A loop phenylalanine, lying near a tryptophan and an arginine, marked the site on the secretion system effector SseE from Shewanella where a 92-residue minibinder was modelled. All structures and binding effects below were computed predictions, not measurements.

Target sequence: MDPVTLYLAKQGIEVSSAYFESSQFEWGKSWDTQHWSLVYRVDDNTLTICDFSSKGNNTGISSAVSQLVEQLKLIRHRVPEIKQIRGMVIHDACLPALGLARKALQNVLIKQGAKEVHQADGTWLVY

Starting binder: GKEERERVFTFYIFNGDYVDIYQFTSSKARPKKLGTIPLEKLEKAIKKSKKEVSKDYKLVEIKLDNGEEVRVAVPKNFKAGKFYKAEYYIEQ

In silico complex, binder last:
Amino acid sequence: MDPVTLYLAKQGIEVSSAYFESSQFEWGKSWDTQHWSLVYRVDDNTLTICDFSSKGNNTGISSAVSQLVEQLKLIRHRVPEIKQIRGMVIHDACLPALGLARKALQNVLIKQGAKEVHQADGTWLVY
Amino acid sequence: GKEERERVFTFYIFNGDYVDIYQFTSSKARPKKLGTIPLEKLEKAIKKSKKEVSKDYKLVEIKLDNGEEVRVAVPKNFKAGKFYKAEYYIEQ
């Protein structure tokens, strides 16, 4: 059990296995709340945000993003094994509505001090 | 990483006579589709390969439709319609 999943369990939050598309490949953990869904993975000391979407039919993308960013800050502070949080800049060409929440998250993270890091596989935001 | 070992996962999604080949590395956010090839092409590549990555997996080189060549771990006893996942390490 990774240290983030353990931390969430201590907070009473149960996460499930996240499977990539229609496959049997587990690529991370699914943290599902009333307002958003998150797929994350922990490798060594890095928390990777694999996917993020806002829930519901609301115009509350900004609120969902703010709630997630607060949780990520708490994790960064309270889980000492985590030295960085990262997410790749959008390169998923799925539904435009799914991309809106990711773009909003990226913009907030940049305002909060996240740095763009360019690598051979794409651009990452690192907090 | 230079001397760092990178965990690599290869998995396959079957679409009848075709197979989608995916690769996931621990340094990436999500699996990347390497390409789609005819199943027969994969089977032939498995038979020709003499390179092994483990007791149960071979390393094969496959030329994709776009001309790119990729190296993937495939099971020695490949059966269409079964799910396979291979984990191995590479050096940078």

Each candidate carried replacements in the binder and was compared with the reference, the best design up to that point.

Phe11Met altered a first-strand residue that lay against target Phe20, Ser23 and Phe25. It impaired predicted binding, and the candidate could not be placed reliably. A flexible chain may have matched this aromatic patch less well than a ring.

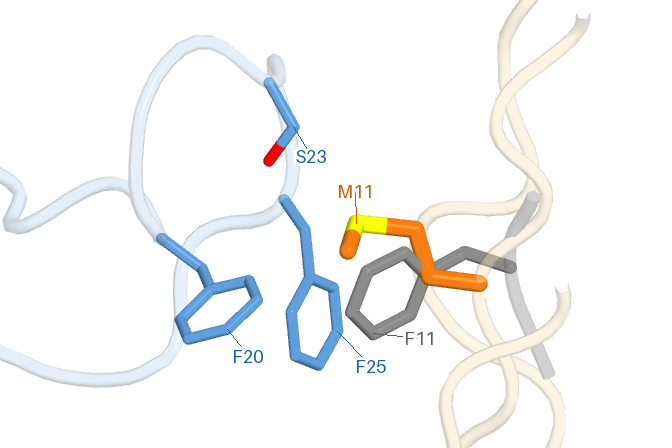
Phe11Met beside target Phe20, Ser23 and Phe25, with the old side chain gray, the new one orange and target residues blue. The close-ups each come from a single predicted structure, whose polar contacts are dashed; the discussion ignores those that don't recur across predictions.

Arg30Asp reversed the charge of a loop residue that touched target Trp27 and sat near the like-charged target Arg102. Predicted affinity was lowered, and the binding geometry became uncertain. Arginine's contact with the indole possibly outweighed any repulsion.

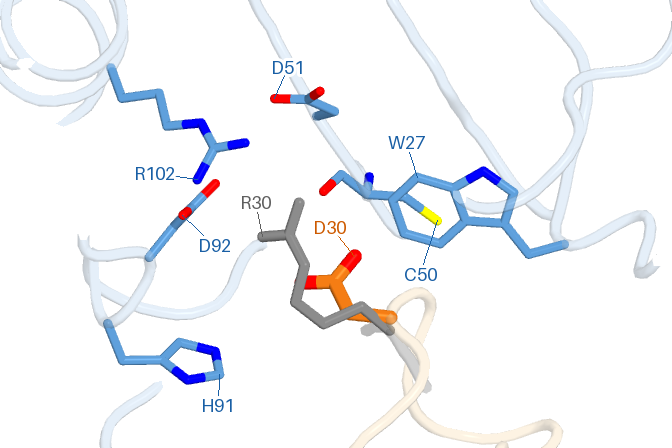
Arg30Asp, overlaid on the reference pose, near target Trp27, Asp51 and Arg102.

Phe83Ser removed a loop ring resting on target Gln24 and Phe25. The variant was expected to bind on par with the reference. Serine retained only Gln24, suggesting that the ring was dispensable. Elsewhere, binder Arg30 gained a salt bridge to target Asp51, and binder Ala29 lost its backbone hydrogen bond to target Arg41.

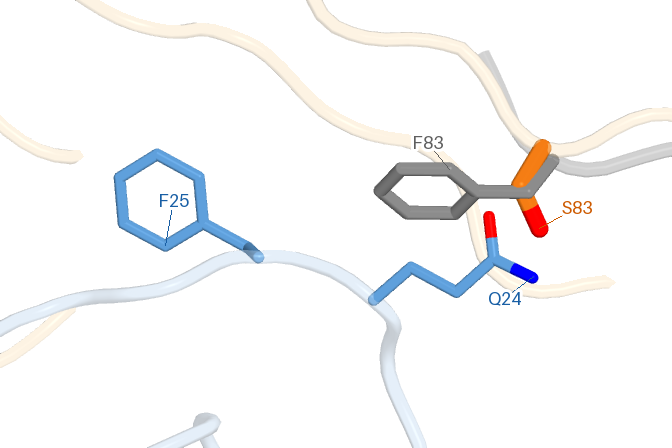
Phe83Ser beside target Gln24 and Phe25.

Ser26Asn, Ser27Thr and Pro31Asp came together in one loop. Both serines had made backbone hydrogen bonds to target Arg86, Ser26 also to target Arg41, while the proline nestled against target Phe20, Phe25 and Trp27. The combination impaired predicted binding and gave no dependable arrangement. A charge among aromatic rings was a plausible cause, but no replacement was isolated.

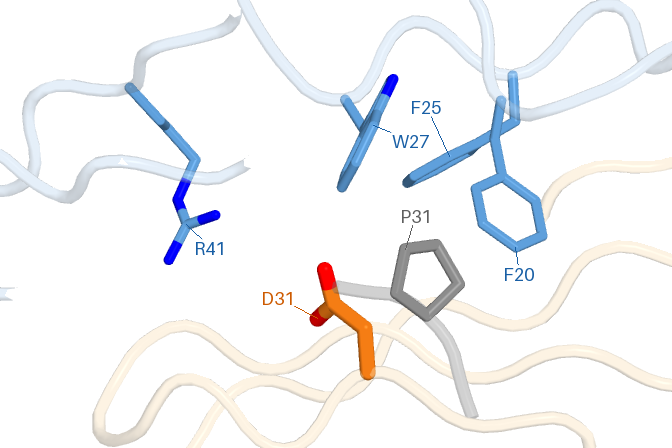
Pro31Asp, overlaid on the reference pose, with target Phe20, Phe25, Trp27 and Arg41.

Arg30Leu put a hydrophobic side chain where arginine met target Trp27. Computed affinity fell, and placement was again unreliable. Together with the aspartate result, this suggested a need for arginine's reach or positive charge.

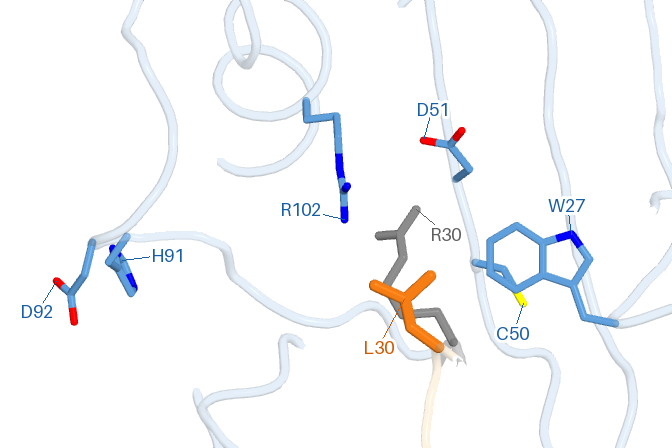
Arg30Leu near target Trp27, Asp51 and Arg102.

Ala29Val enlarged a loop residue that touched target Trp124 and bonded through its backbone to target Arg41. Predicted binding matched the reference. Valine kept both interactions and reached target Cys50 and Met88, so there appeared to be room, but no reward for filling it.

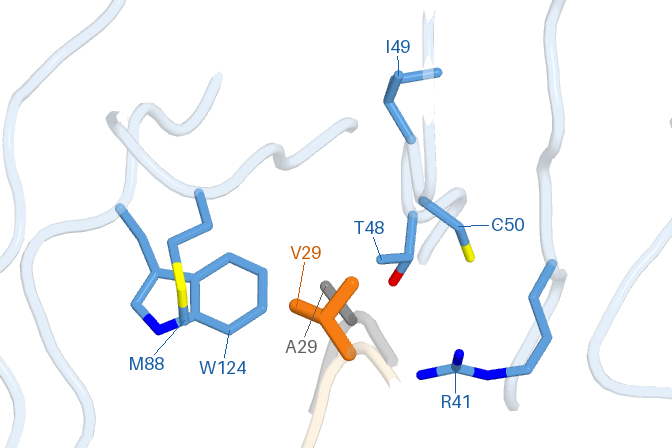
Ala29Val among target Arg41, Cys50, Met88 and Trp124.

Ile46Met changed a helix residue with no persistent target contact. It did not move predicted binding, as might suit a position outside the interface, although uncertain placement of the candidate left that reading tentative.

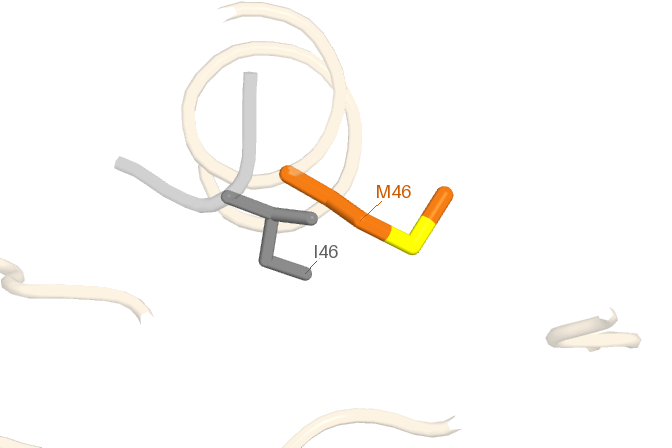
Ile46Met, with no target residue close enough to be drawn.

Phe11Trp enlarged the ring facing target Phe20, Ser23 and Phe25. Predicted affinity dropped, and no trustworthy complex emerged. The indole may have been too bulky.

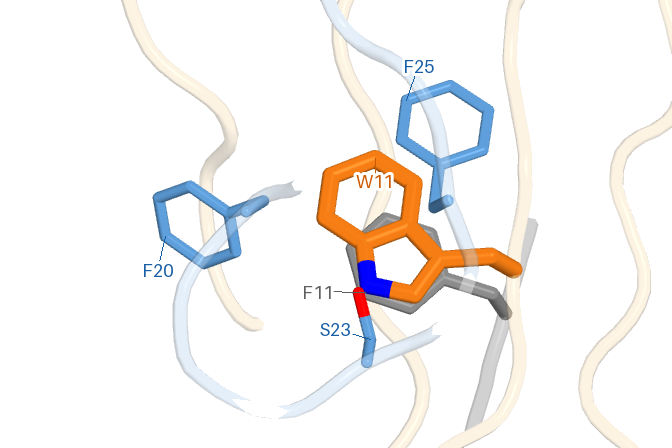
Phe11Trp beside target Phe20, Ser23 and Phe25.

Phe11Tyr added a hydroxyl to that same ring on target Phe20, Ser23 and Phe25. This variant was expected to bind more weakly, and its position was poorly defined. All the substitutes tried here pointed to a close fit for phenylalanine's shape and nonpolar edge.

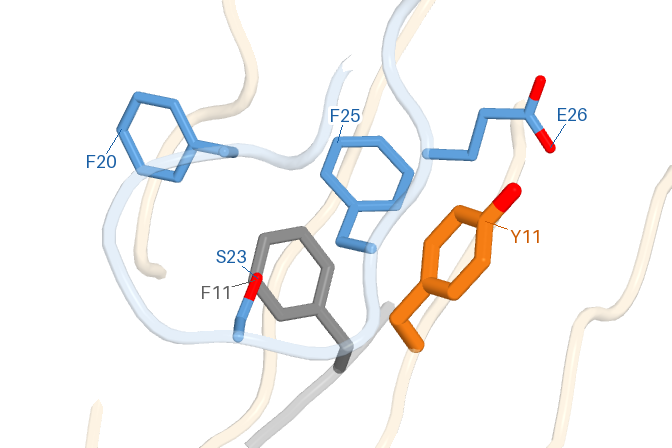
Phe11Tyr beside target Phe20, Ser23, Phe25 and Glu26.

Ser26Asp introduced an acid where the backbone bonded to target Arg41 and Arg86. It left predicted binding about the same. Aspartate kept only the Arg86 bond and approached the like-charged target Asp43, while binder Ala29 lost its bond to target Arg41. These apparent costs were evidently tolerated.

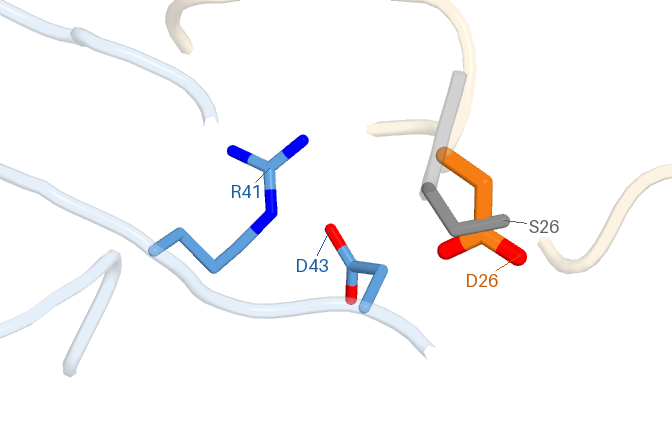
Ser26Asp near target Arg41 and Asp43.

Phe9Arg replaced a first-strand ring that leaned on target Phe25. Predicted affinity rose, and this candidate became the reference. Arginine preserved the contact despite nearby target Arg41, and binder Phe24 now reached target Trp27. A favorable meeting of cation and aromatic ring may have contributed.

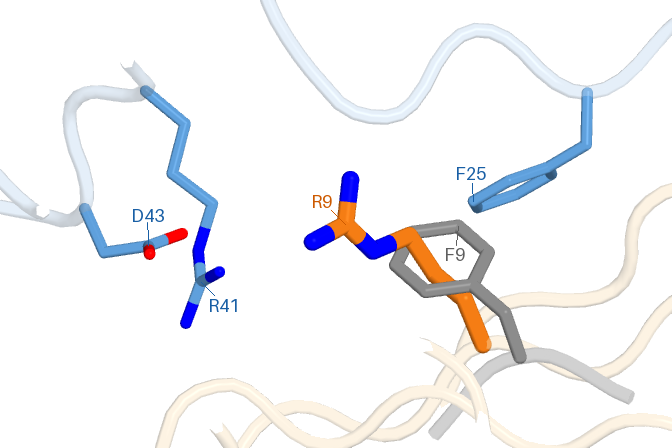
Phe9Arg with target Phe25, Arg41 and Asp43.

Tyr84His altered a loop residue that had no lasting contact with the target. The variant was predicted to bind far more strongly and became the reference, retaining Arg9. Histidine made no steady contact either, and binder Ile13 lost touch with target Ser23, so the contacts did not explain the gain.

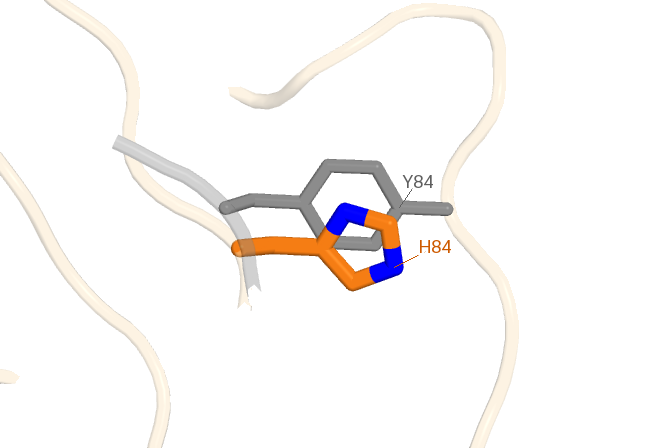
Tyr84His, with no target residue within drawing range.

Lys85Asp reversed the charge of a strand residue lying against target Phe25. It impaired predicted binding. Aspartate still touched the ring, but binder Ser26 lost contact with target Asp43, and binder Ser27 its backbone bond to target Arg86. A short acid probably suited the aromatic surface less well than lysine.

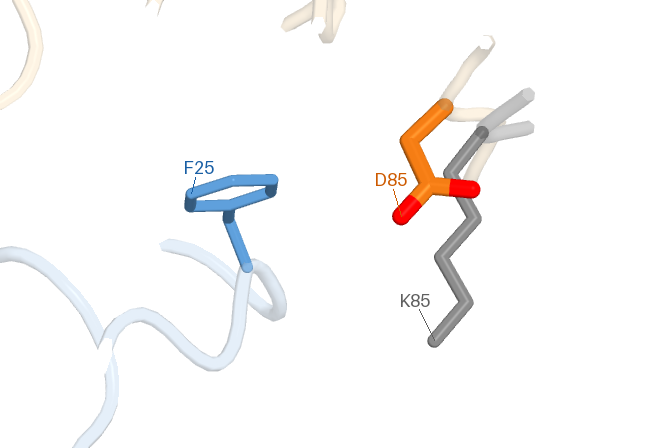
Lys85Asp beside target Phe25.

Ser26Lys lengthened a residue that now touched target Asp43 as well as bonding to target Arg41 and Arg86. Computed affinity fell sharply. Lysine kept those interactions and added a salt bridge to target Asp44. Binder Ile13 regained target Ser23 and binder Arg30 paired with target Asp51, while binder Ser27 lost its bond to target Arg86. These mostly favorable changes did not account for the decline.

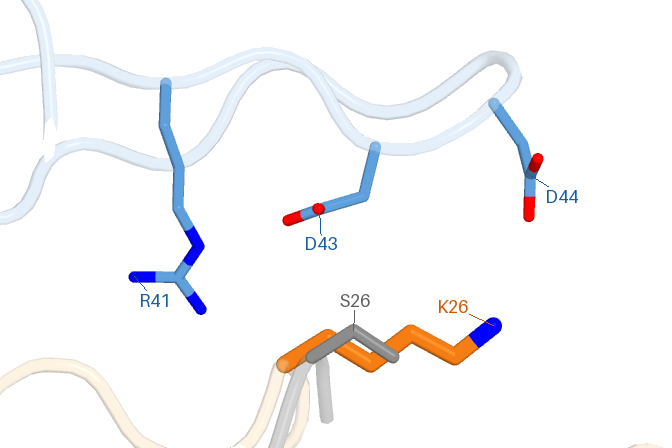
Ser26Lys with target Arg41, Asp43 and Asp44.

Pro31Val replaced the proline seated against target Phe20, Phe25 and Trp27. Much weaker binding was predicted, with no reliable placement. Because valine is also nonpolar, proline's ring shape or its restraint of the loop probably mattered.

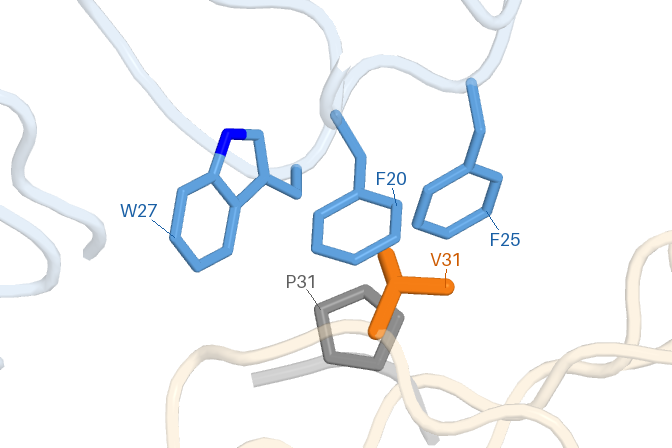
Pro31Val, overlaid on the reference pose, with target Phe20, Phe25 and Trp27.

Phe24Tyr added a hydroxyl to a second-strand ring contacting target Phe25, Trp27 and Arg41. It did not shift predicted binding appreciably. Tyrosine kept those contacts and hydrogen-bonded to Arg41 and the Trp27 backbone. The gains may have been offset as binder Ser26 parted from target Asp43 and binder Ser27 from target Arg86.

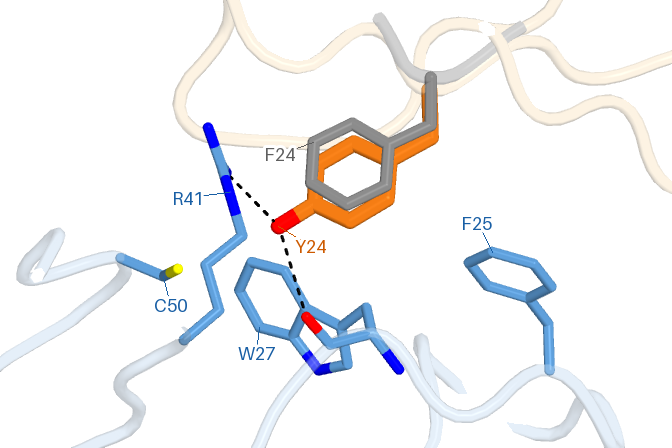
Phe24Tyr among target Phe25, Trp27, Arg41 and Cys50.

Phe24Tyr, Ser26Lys and Ala86Gly were then combined. The phenylalanine had touched target Phe25, Trp27 and Arg41, the serine target Arg41, Asp43 and Arg86, and the strand alanine nothing consistently. Predicted affinity was raised, and the candidate became the reference.

Tyrosine repeated its hydrogen bonds, lysine bridged to target Asp44 but left Asp43, and glycine stayed clear of the target. Binder Arg9 bonded to the backbone of target Glu26, binder Ile13 regained target Ser23, and binder Ser27 traded its bond to target Arg86 for one to target Asp121. Binder Lys28 kept its salt bridge to that aspartate but fitted less closely, and binder Ala29 lost its bond to target Arg41. Neither Tyr24 nor Lys26 had helped alone, and Gly86 was never tested separately, so credit belonged to the set.

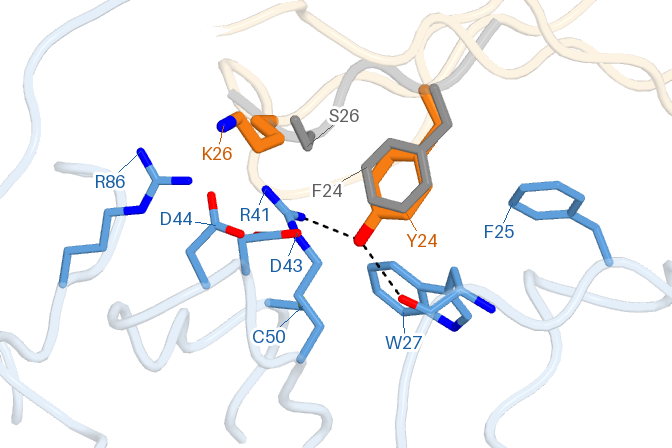
Phe24Tyr and Ser26Lys with target Phe25, Trp27, Arg41, Asp44 and Arg86.

Arg9Ile, Lys26Met and Phe83Tyr were introduced together. The arginine had engaged target Phe25 and Glu26, the lysine target Arg41, Asp44 and Arg86, and the phenylalanine target Gln24 and Phe25. The variant was expected to bind far more weakly. Isoleucine held Phe25 but lost the Glu26 bond, methionine kept the backbone bonds but exchanged the salt bridge for contact with target Asp43, and tyrosine preserved the ring's contacts. The lost polar interactions were a plausible cause, though the effects could not be separated.

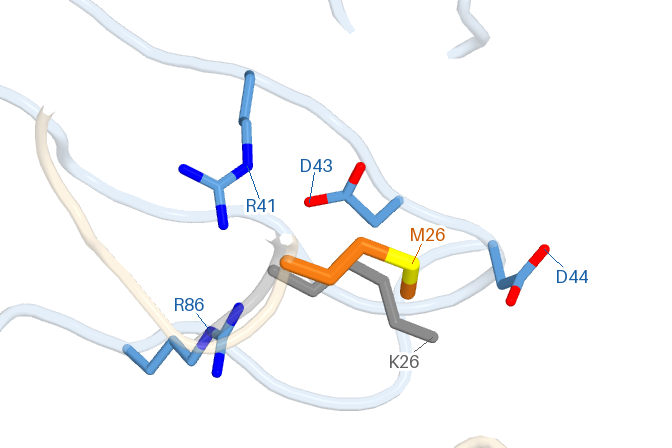
Lys26Met with target Arg41, Asp43, Asp44 and Arg86.

The best design overall carried Phe9Arg, Phe24Tyr, Ser26Lys, Tyr84His and Ala86Gly. Its interface was modelled with confidence, and it was predicted to bind far better than the starting binder.

Final binder: GKEERERVRTFYIFNGDYVDIYQYTKSKARPKKLGTIPLEKLEKAIKKSKKEVSKDYKLVEIKLDNGEEVRVAVPKNFKAGKFHKGEYYIEQ

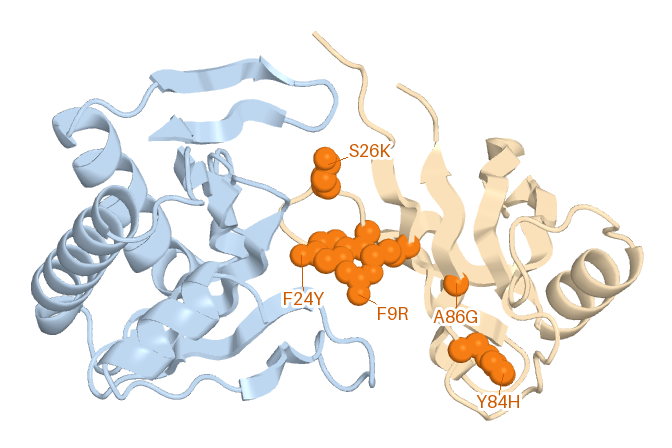
The final complex, with the target pale blue, the binder pale orange and side chains that differ from the start as orange spheres.

The predictions favored close coverage of the target's aromatic patch, Phe20, Phe25 and Trp27. In the binder, that meant phenylalanine at position 11, proline at 31, an aromatic ring at 24, and long cationic side chains at 9, 30 and 85. Along the polar edge, the backbone of binder Lys26 and Lys28 held target Arg41, that of Lys26 also held target Arg86, and their side chains paired with target Asp44 and Asp121, respectively. Lys26 was favored only alongside Tyr24 and Gly86, while His84 was strongly favored without steady target contact. Binder positions 29 and 83 tolerated a change in size. The predictions argued against replacing Phe11 or Pro31 even with similar residues, against shortening Arg30 or Lys85 to an acid, against leucine at 30, and against assuming that an added contact would strengthen binding.